# Editing a minibinder against a polyketide cyclase

The target was a polyketide cyclase from Actinomycetes.

Target sequence: MTTLEFSDSVVVAASPEDVYAVVSDVTRTGEWSPICQECRWNEPDGGGVGSTFTGRNVTPDRTWETVSTVAAAEPGREFAWVVGDNFVRWGYTLEPVDGGTRLTENWNFLPDGIALFHRKFGDSAQEQIDTRSKAALDGIPRTLAAIKRIIESES

Starting binder sequence: GLSPRQRRRVDPFINMMNDMFFGPTTVSDEEVEEFWEIVSRQFPGVTYEQFRAALDEVLERRRAAQ

Co-folded model of the target and the binder:
């Protein structure tokens, strides 16, 4: 069964604005991501929609870089980006709730990415997609827990 | 060639796409055309000549790192 989207949530004991300020700072990604060790803005004044950033990703087997474009940057509500040429979308959505903010991390493997993987990998495309799906399913809960811990320790 | 500002945006993108499409050392004309279609959408101010120079530099760096 192919999983092409996943999300999970935590409640963070901070305002949506304070949570947004942390999760929208891509240069802090290495503090919570199990894979992305370092991110940097590619523009000196990066951060808004259309800004790009490069992530350095590390697993025991490999190191590789990804380039992402900010797709949404709505303070206190949403920070989202797409990898490559609209291949995969990631994002955070924020809702005020009792006790603080419901922070949701979303991942979607997009149609243009699926088409790319089939063109590049042929018969192996499904296996390659499944690897990314597994990484998202394993990583999102860990990322959310780390962000919660970090923000709540800073308040 | 690309300005330093353009290179900060374009070079990482080409490097990422090369990892996904071509492998380290060789490309076909069809792969280059597909790559150019993607790059030209992402960076409308980049010419084909600038793209090709940047791609050749990435490929040369990868060969040297072998």
């Amino acid at each position: 069964m192919t999983t092409l989207e996943f999300s999970d949530s935590v409640v963070v004991a901070a305002s949506p604005e304070d949570v947004y300020a942390v999760v929208s700072d891509v240069t802090r990604t290495g503090e919570w991501s199990p894979i992305c060790q370092e991110c940097r803005w590619n523009e000196p004044d990066g951060g808004g929609v259309g800004s790009t950033f490069t992530g350095r990703n590390v697993t025991p087997d490999r190191t590789w870089e990804t380039v992402s474009t900010v797709a949404a940057a709505e303070p206190g509500r949403e920070f989202a980006w797409v990898v490559g040429d609209n291949f995969v979308r990631w994002g955070y959505t924020l809702e005020p709730v009792d006790g603080g903010t419901r922070l949701t991390e979303n991942w979607n493997f997009l149609p243009d990415g699926i088409a790319l993987f089939h063109r590049k990998f042929g018969d192996s495309a499904q296996e390659q997609i499944d690897t990314r799906s597994k990484a998202a399913l394993d990583g999102i809960p860990r990322t959310l827990a780390a962000i919660k811990r970090i923000i709540e320790s800073e308040s | 060639g690309l300005s330093p500002r353009q290179r900060r945006r374009v070079d990482p993108f080409i490097n990422m796409m090369n990892d996904m499409f071509f492998g380290p050392t060789t490309v076909s004309d069809e792969e280059v055309e597909e790559f150019w279609e993607i790059v030209s959408r992402q960076f409308p101010g980049v010419t084909y000549e600038q793209f090709r120079a940047a791609l050749d530099e990435v490929l040369e760096r990868r060969r040297a790192a072998q």

Every structure and every gain, loss or lack of change described here was computed, not measured.

Variant 1. The edit R9K replaced Arg9 in the binder's first helix, which lay against target Glu43 and formed a salt bridge with it. Predicted binding was about the same, and the starting design remained the incumbent, the best design so far. Lysine kept both interactions, probably because it too is long and positive. Binder Arg8 also gained hydrogen bonds to the backbone of target Trp41 and Asn42, but approached the like charge of target Arg40.

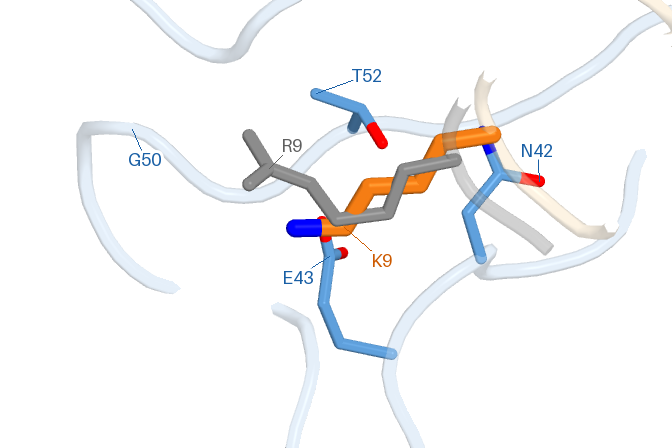
R9K, with the old side chain in gray, the new one in orange, and target Asn42, Glu43, Gly50 and Thr52 in blue. Only one of the repeated predictions is pictured each time, with dashes for its possible hydrogen bonds; only those that persist from model to model count as bonds in the text.

Variant 2. R9H/F21Q changed binder Arg9, the partner of target Glu43, and binder Phe21, which rested on target Leu116 and Lys120. The pair was predicted to weaken binding and was dropped. The binder could not be placed reliably. Losing either the positive charge or the nonpolar ring could have been responsible.

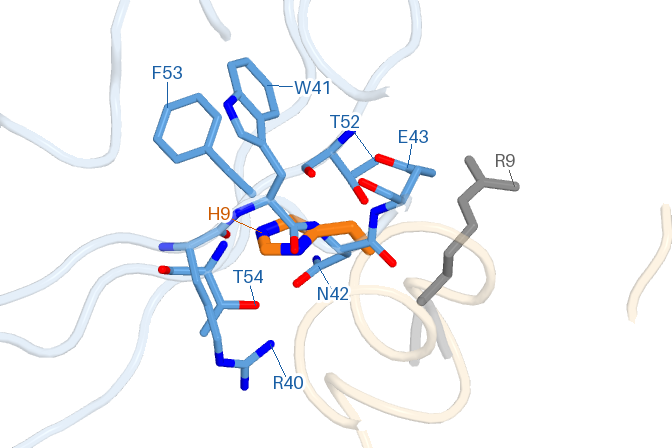
R9H overlaid on the incumbent's pose, near target Asn42, Glu43 and Thr52.

Variant 3. R9M/I38Y replaced the arginine paired with target Glu43, along with Ile38 in the binder's second helix, which leaned on target Asp85. Predicted binding was weaker, so the incumbent stayed. No dependable complex emerged. Methionine lacks a charge and tyrosine may have crowded its neighbors, but these effects could not be separated.

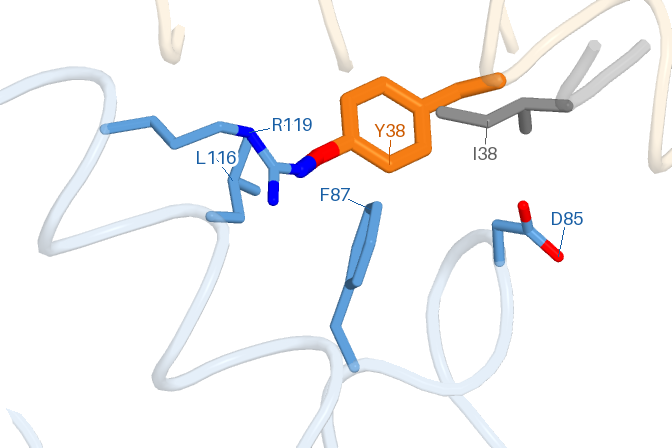
I38Y with target Asp85, Phe87, Leu116 and Arg119.

Variant 4. R8M/E34D altered binder Arg8, which grazed target Asn42 and Pro44, and binder Glu34, which formed a salt bridge with target Arg119. Predicted binding hardly changed, and neither edit was kept. Met8 brushed target Asn42, while Asp34 paired with target Arg119 and Lys120 and lay against the latter. A shorter acid apparently served this basic patch about as well.

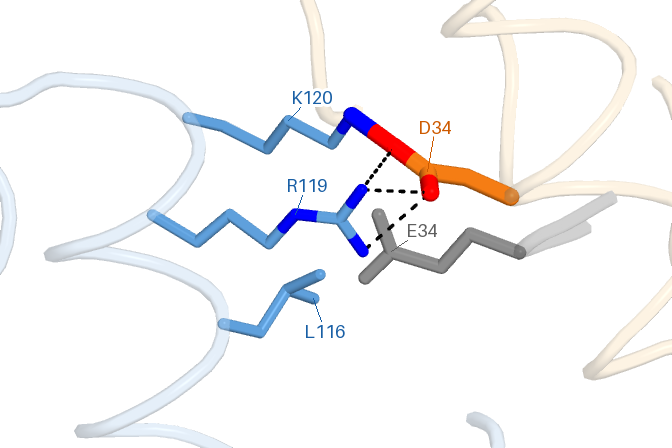
E34D with target Leu116, Arg119 and Lys120.

Variant 5. R5G removed the side chain of binder Arg5, which only skimmed target Pro44. The edit was predicted to be roughly neutral and was not retained. Glycine made no lasting contact, while binder Arg8 gained hydrogen bonds to the backbone of target Trp41 and Asn42. The side chain at position 5 seemed to contribute little.

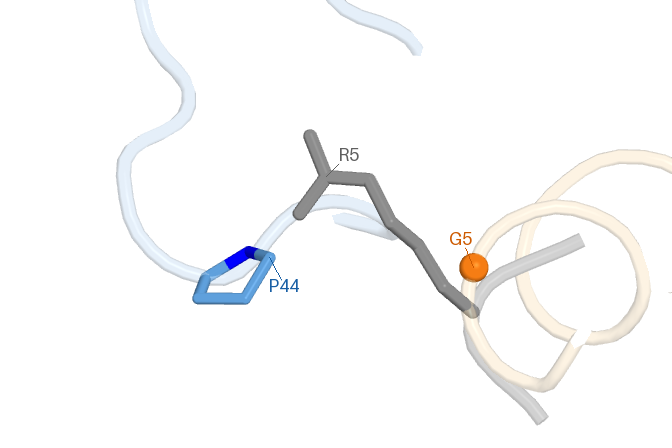
R5G beside target Pro44.

Variant 6. R9E reversed the charge of binder Arg9, the salt-bridge partner of target Glu43. This was predicted to weaken binding, and the incumbent stood. The variant had no well-defined position on the target. Exchanging an attraction for a repulsion between acids was the likely cause.

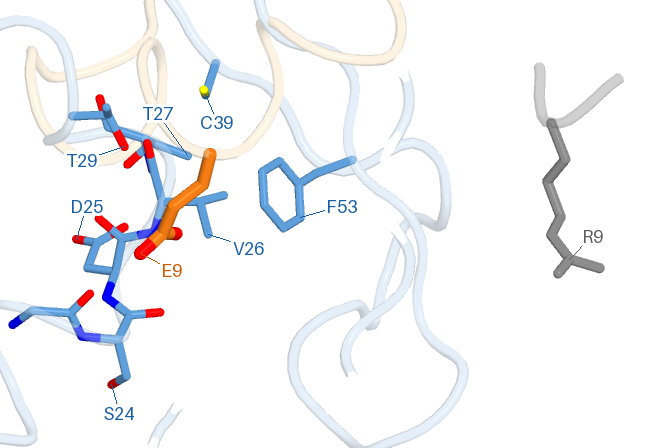
R9E overlaid on the incumbent's pose, with target Asp25, Thr27, Cys39 and Phe53.

Variant 7. F13R/E34H changed binder Phe13, which sat on target Val67 and Gly84, and binder Glu34, which paired with target Arg119. Predicted binding weakened, and both edits were discarded. The modelled arrangement was uncertain. A charge on a nonpolar patch, the loss of an acid beside a basic one, or both may have been to blame.

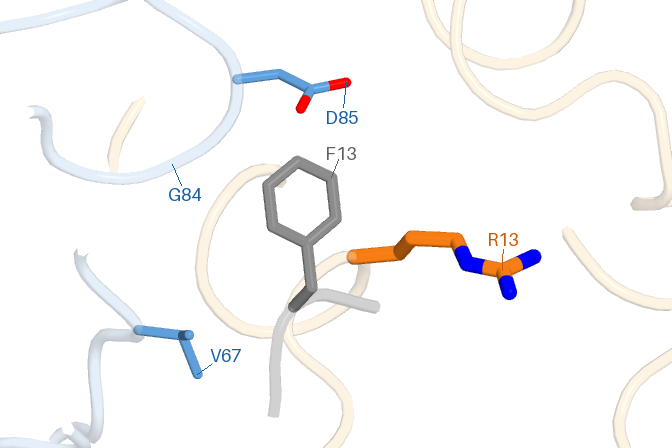
F13R with target Val67, Gly84 and Asp85.

Variant 8. F22Y added a hydroxyl to Phe22, a binder loop residue in light contact with target Lys120. Predicted binding was far stronger, and this variant became the incumbent. Tyr22 settled against that lysine. Binder Phe21 gained contacts with target Phe87, Phe117 and Phe121, while binder Met20 lost its contact with Phe87. The benefit may therefore have been partly indirect, with tyrosine helping to seat its neighbor among the target's aromatic rings.

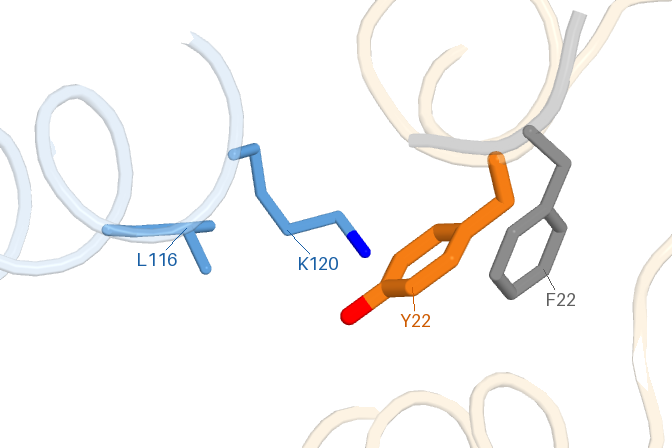
F22Y with target Leu116 and Lys120.

Variant 9. R5K/R8H replaced binder Arg5, which now grazed target Asp45, and binder Arg8, which grazed target Asn42 and Pro44. With predicted binding essentially unchanged, the F22Y design remained the incumbent. Lys5 had no persistent contact and His8 only brushed target Asn42, suggesting that neither arginine supplied much at this edge of the interface.

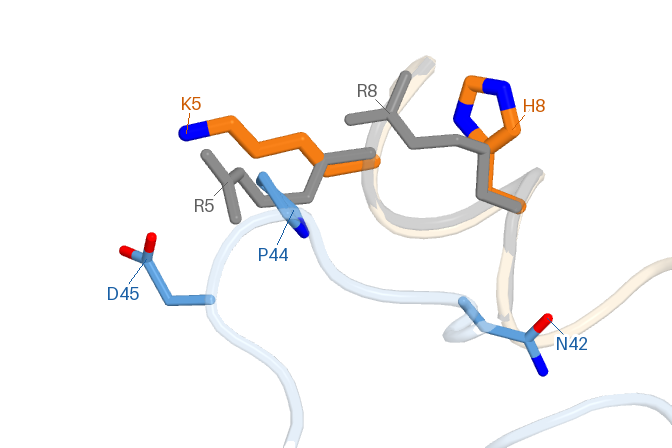
R5K/R8H with target Asn42, Pro44 and Asp45.

Variant 10. V27A trimmed Val27, a binder loop residue with no regular target contact. The edit was predicted to weaken binding greatly and was rejected. Alanine likewise made no regular contact, yet binder Phe21 lost its packing against target Phe87, Phe117 and Phe121. Valine may have braced the loop that helped position Phe21, which would explain an effect from outside the interface.

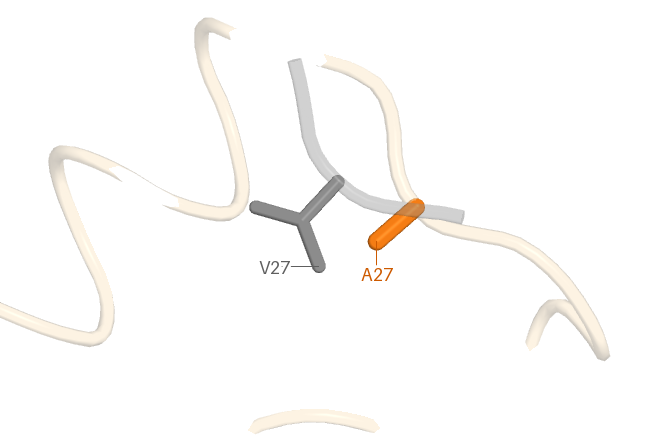
V27A, with no target residue near enough to be drawn.

Variant 11. R9T/R41N substituted binder Arg9 and Arg41, which formed salt bridges with target Glu43 and Asp85, respectively. Predicted binding was much weaker, and the incumbent was retained. No trustworthy pose was found. Each helix had lost a positive charge facing an acid, a plausible cause, although the share of each edit was unknown.

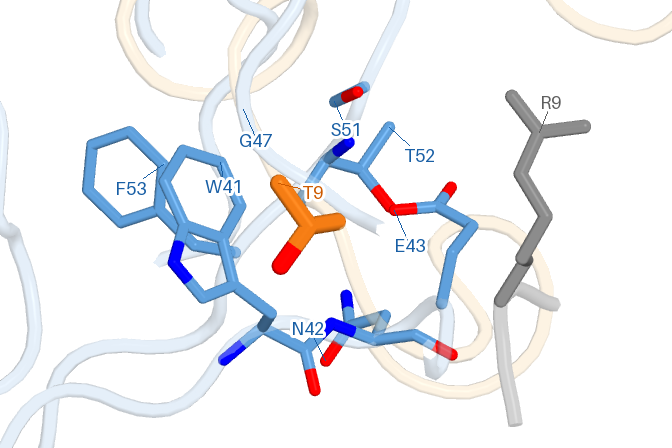
R9T overlaid on the incumbent's pose, near target Asn42, Glu43 and Thr52.

Variant 12. R5G/R8Y changed binder Arg5, lightly touching target Asp45, and binder Arg8, lightly touching target Asn42 and Pro44. Predicted binding weakened sharply, and the pair was dropped. The binder's placement was unresolved, and those faint contacts did not explain the loss. R5G had been neutral in the starting design, which cast suspicion on the bulky tyrosine without isolating it.

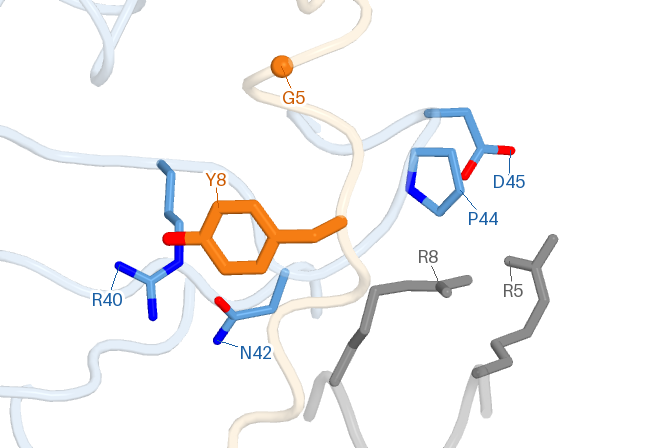
R5G/R8Y overlaid on the incumbent's pose, with target Arg40, Asn42, Pro44 and Asp45.

Variant 13. P12L replaced Pro12 in the binder's first helix, where it rested against target Thr54. Much weaker binding was predicted, so proline stayed. The complex could not be modelled with confidence. Leucine may have been too large for the space, or proline may have given the helix a shape that suited the target.

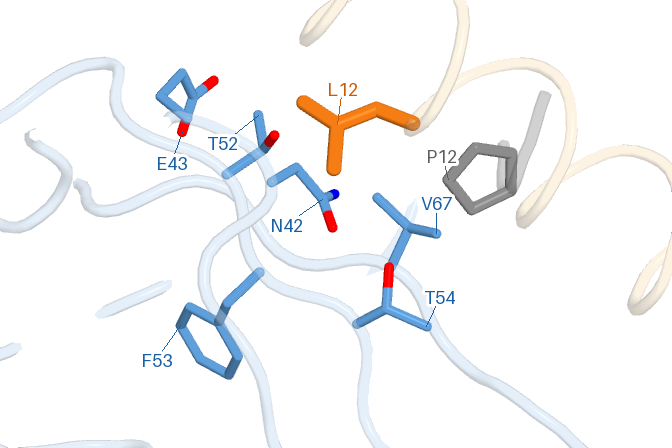
P12L overlaid on the incumbent's pose, near target Thr52, Thr54 and Val67.

Variant 14. E34R reversed the charge of binder Glu34, which in this incumbent formed salt bridges with target Arg119 and Lys120. It was predicted to weaken binding severely and was discarded. No reliable pose remained, probably because arginine was repelled by the basic patch that had accepted both glutamate and aspartate.

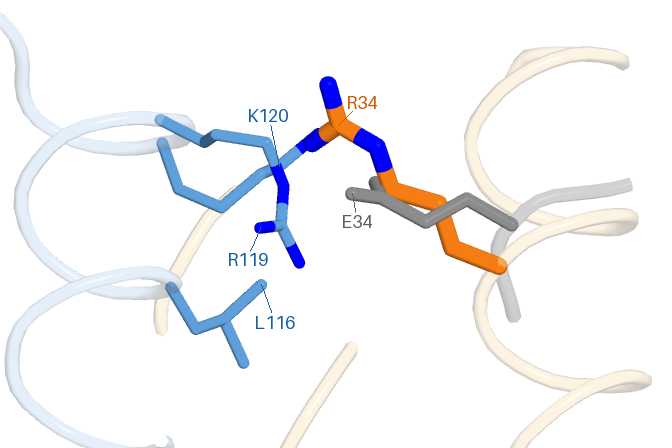
E34R overlaid on the incumbent's pose, with target Leu116, Arg119 and Lys120.

Variant 15. R8Y/P12W put aromatic rings in place of binder Arg8, which skimmed target Asn42 and Pro44, and binder Pro12, which lay on target Thr54. Predicted binding was far weaker, leaving the incumbent in place. The new contacts could not be established. The result echoed variants 12 and 13, and either ring might have been hard to accommodate.

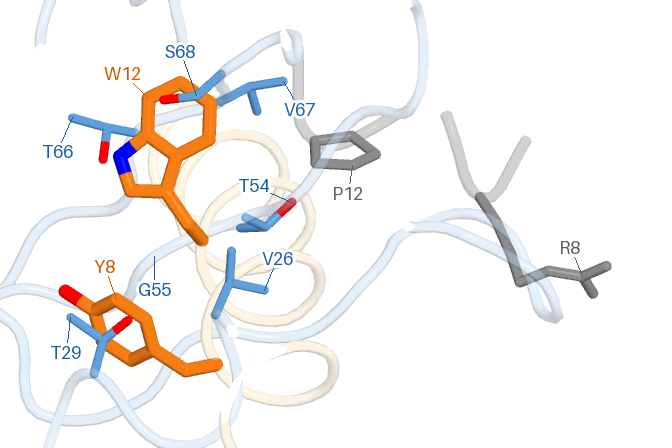
R8Y/P12W overlaid on the incumbent's pose, with target Thr54, Thr66 and Val67.

Variant 16. R9K was now made in the F22Y design, where binder Arg9 still lay against target Glu43 in a salt bridge. Predicted binding stayed about level, and arginine was kept. Lysine preserved the packing but not the bridge, suggesting that a positive charge near the acid mattered more than a precise pairing.

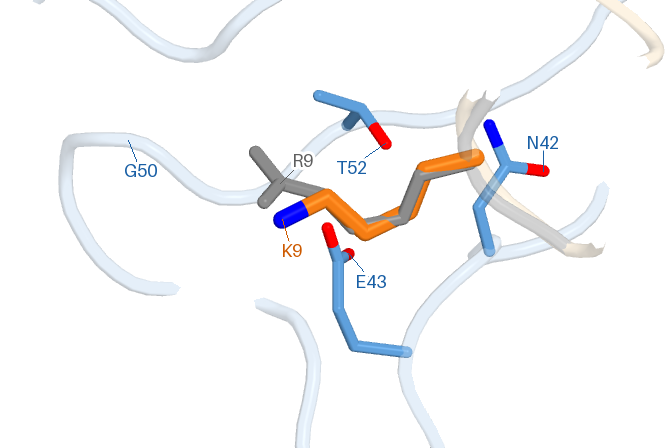
R9K with target Asn42, Glu43, Gly50 and Thr52.

Variant 17. R5K/M20Q changed binder Arg5, which brushed target Asp45, and binder Met20, which brushed target Phe121 and Arg132. The pair was predicted to strengthen binding, and both edits entered the incumbent. Lys5 made no lasting contact, while Gln20 lightly touched target Arg62, Trp64, Glu65, Thr66, Phe121 and Arg132. Binder Phe21 lost its contact with target Phe87. An amide may have suited these partly polar surroundings better than methionine, although neither edit was tested alone.

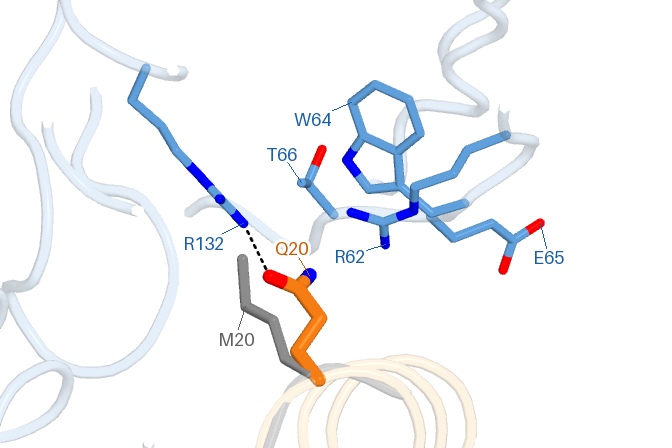
M20Q with target Arg62, Trp64, Glu65, Thr66 and Arg132.

Variant 18. F13E exchanged binder Phe13, whose ring covered target Val67 and Gly84, for an acid. Predicted binding became far weaker, and the edit was rejected. The variant could not be positioned reliably. Together with variant 7, this suggested that the patch favored a nonpolar side chain over a charge of either sign.

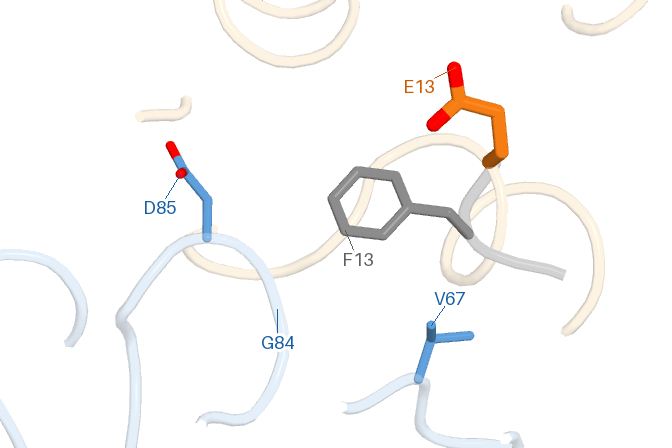
F13E overlaid on the incumbent's pose, with target Val67, Gly84 and Asp85.

Variant 19. Q20V replaced binder Gln20, which made glancing contacts with target Arg62, Trp64, Glu65, Thr66, Phe121 and Arg132. The edit was predicted to weaken binding greatly, so glutamine stayed. No dependable pose emerged. Unlike glutamine and methionine, valine is short and branches near the backbone, so it may have lacked reach or strained the helix.

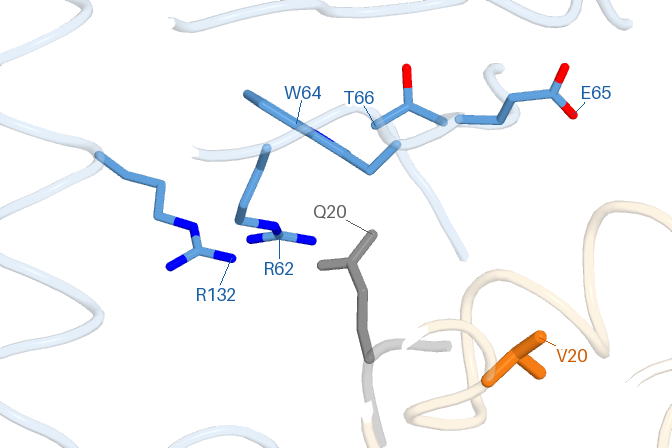
Q20V overlaid on the incumbent's pose, with target Arg62, Trp64, Glu65, Thr66 and Arg132.

The best design was variant 17, which carried R5K/M20Q/F22Y. Its interface was modelled with confidence, and its predicted binding was far stronger than that of the starting design.

Final binder sequence: GLSPKQRRRVDPFINMMNDQFYGPTTVSDEEVEEFWEIVSRQFPGVTYEQFRAALDEVLERRRAAQ

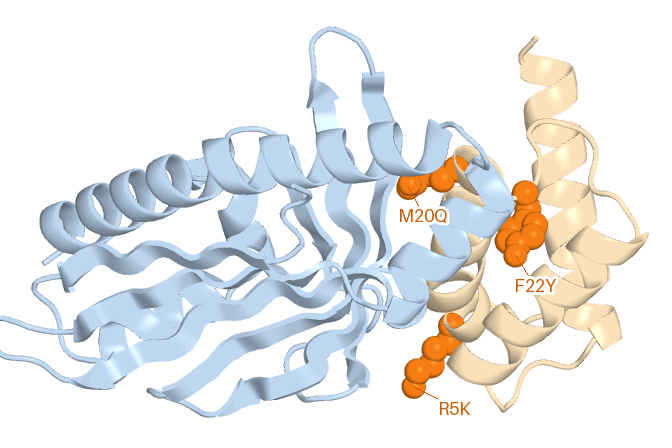
The final complex, with the target in pale blue, the binder in pale orange and the side chains changed by R5K/M20Q/F22Y as orange spheres.

For this target, the predictions favor a nonpolar center on the binder's first helix. In the final model, binder Phe13 lay on target Val67 and Gly84, binder Met16 on target Thr66 and Val67, and binder Met17 on target Phe87. Binder Phe21 nestled among target Leu116, Phe117, Lys120 and Phe121. Tyrosine at binder position 22, against target Lys120, gave the largest predicted gain, and a long polar side chain appeared to suit position 20.

Around this center, the predictions favor complementary charges: arginine or lysine at binder position 9 for target Glu43, and an acid at position 34 for target Arg119 and Lys120. Binder Ile38, Arg41 and Gln42 offered target Asp85 packing, a salt bridge and a hydrogen bond. Binder Asp19 and Glu31, never edited, paired with target Arg62 and Lys120, respectively.

The predictions disfavor charge reversal at binder positions 9 and 34, a charge at 13, valine at 20, a large replacement for Pro12 and possibly tyrosine at 8. They also favor keeping binder Val27, which seemed to support the interface without being part of it.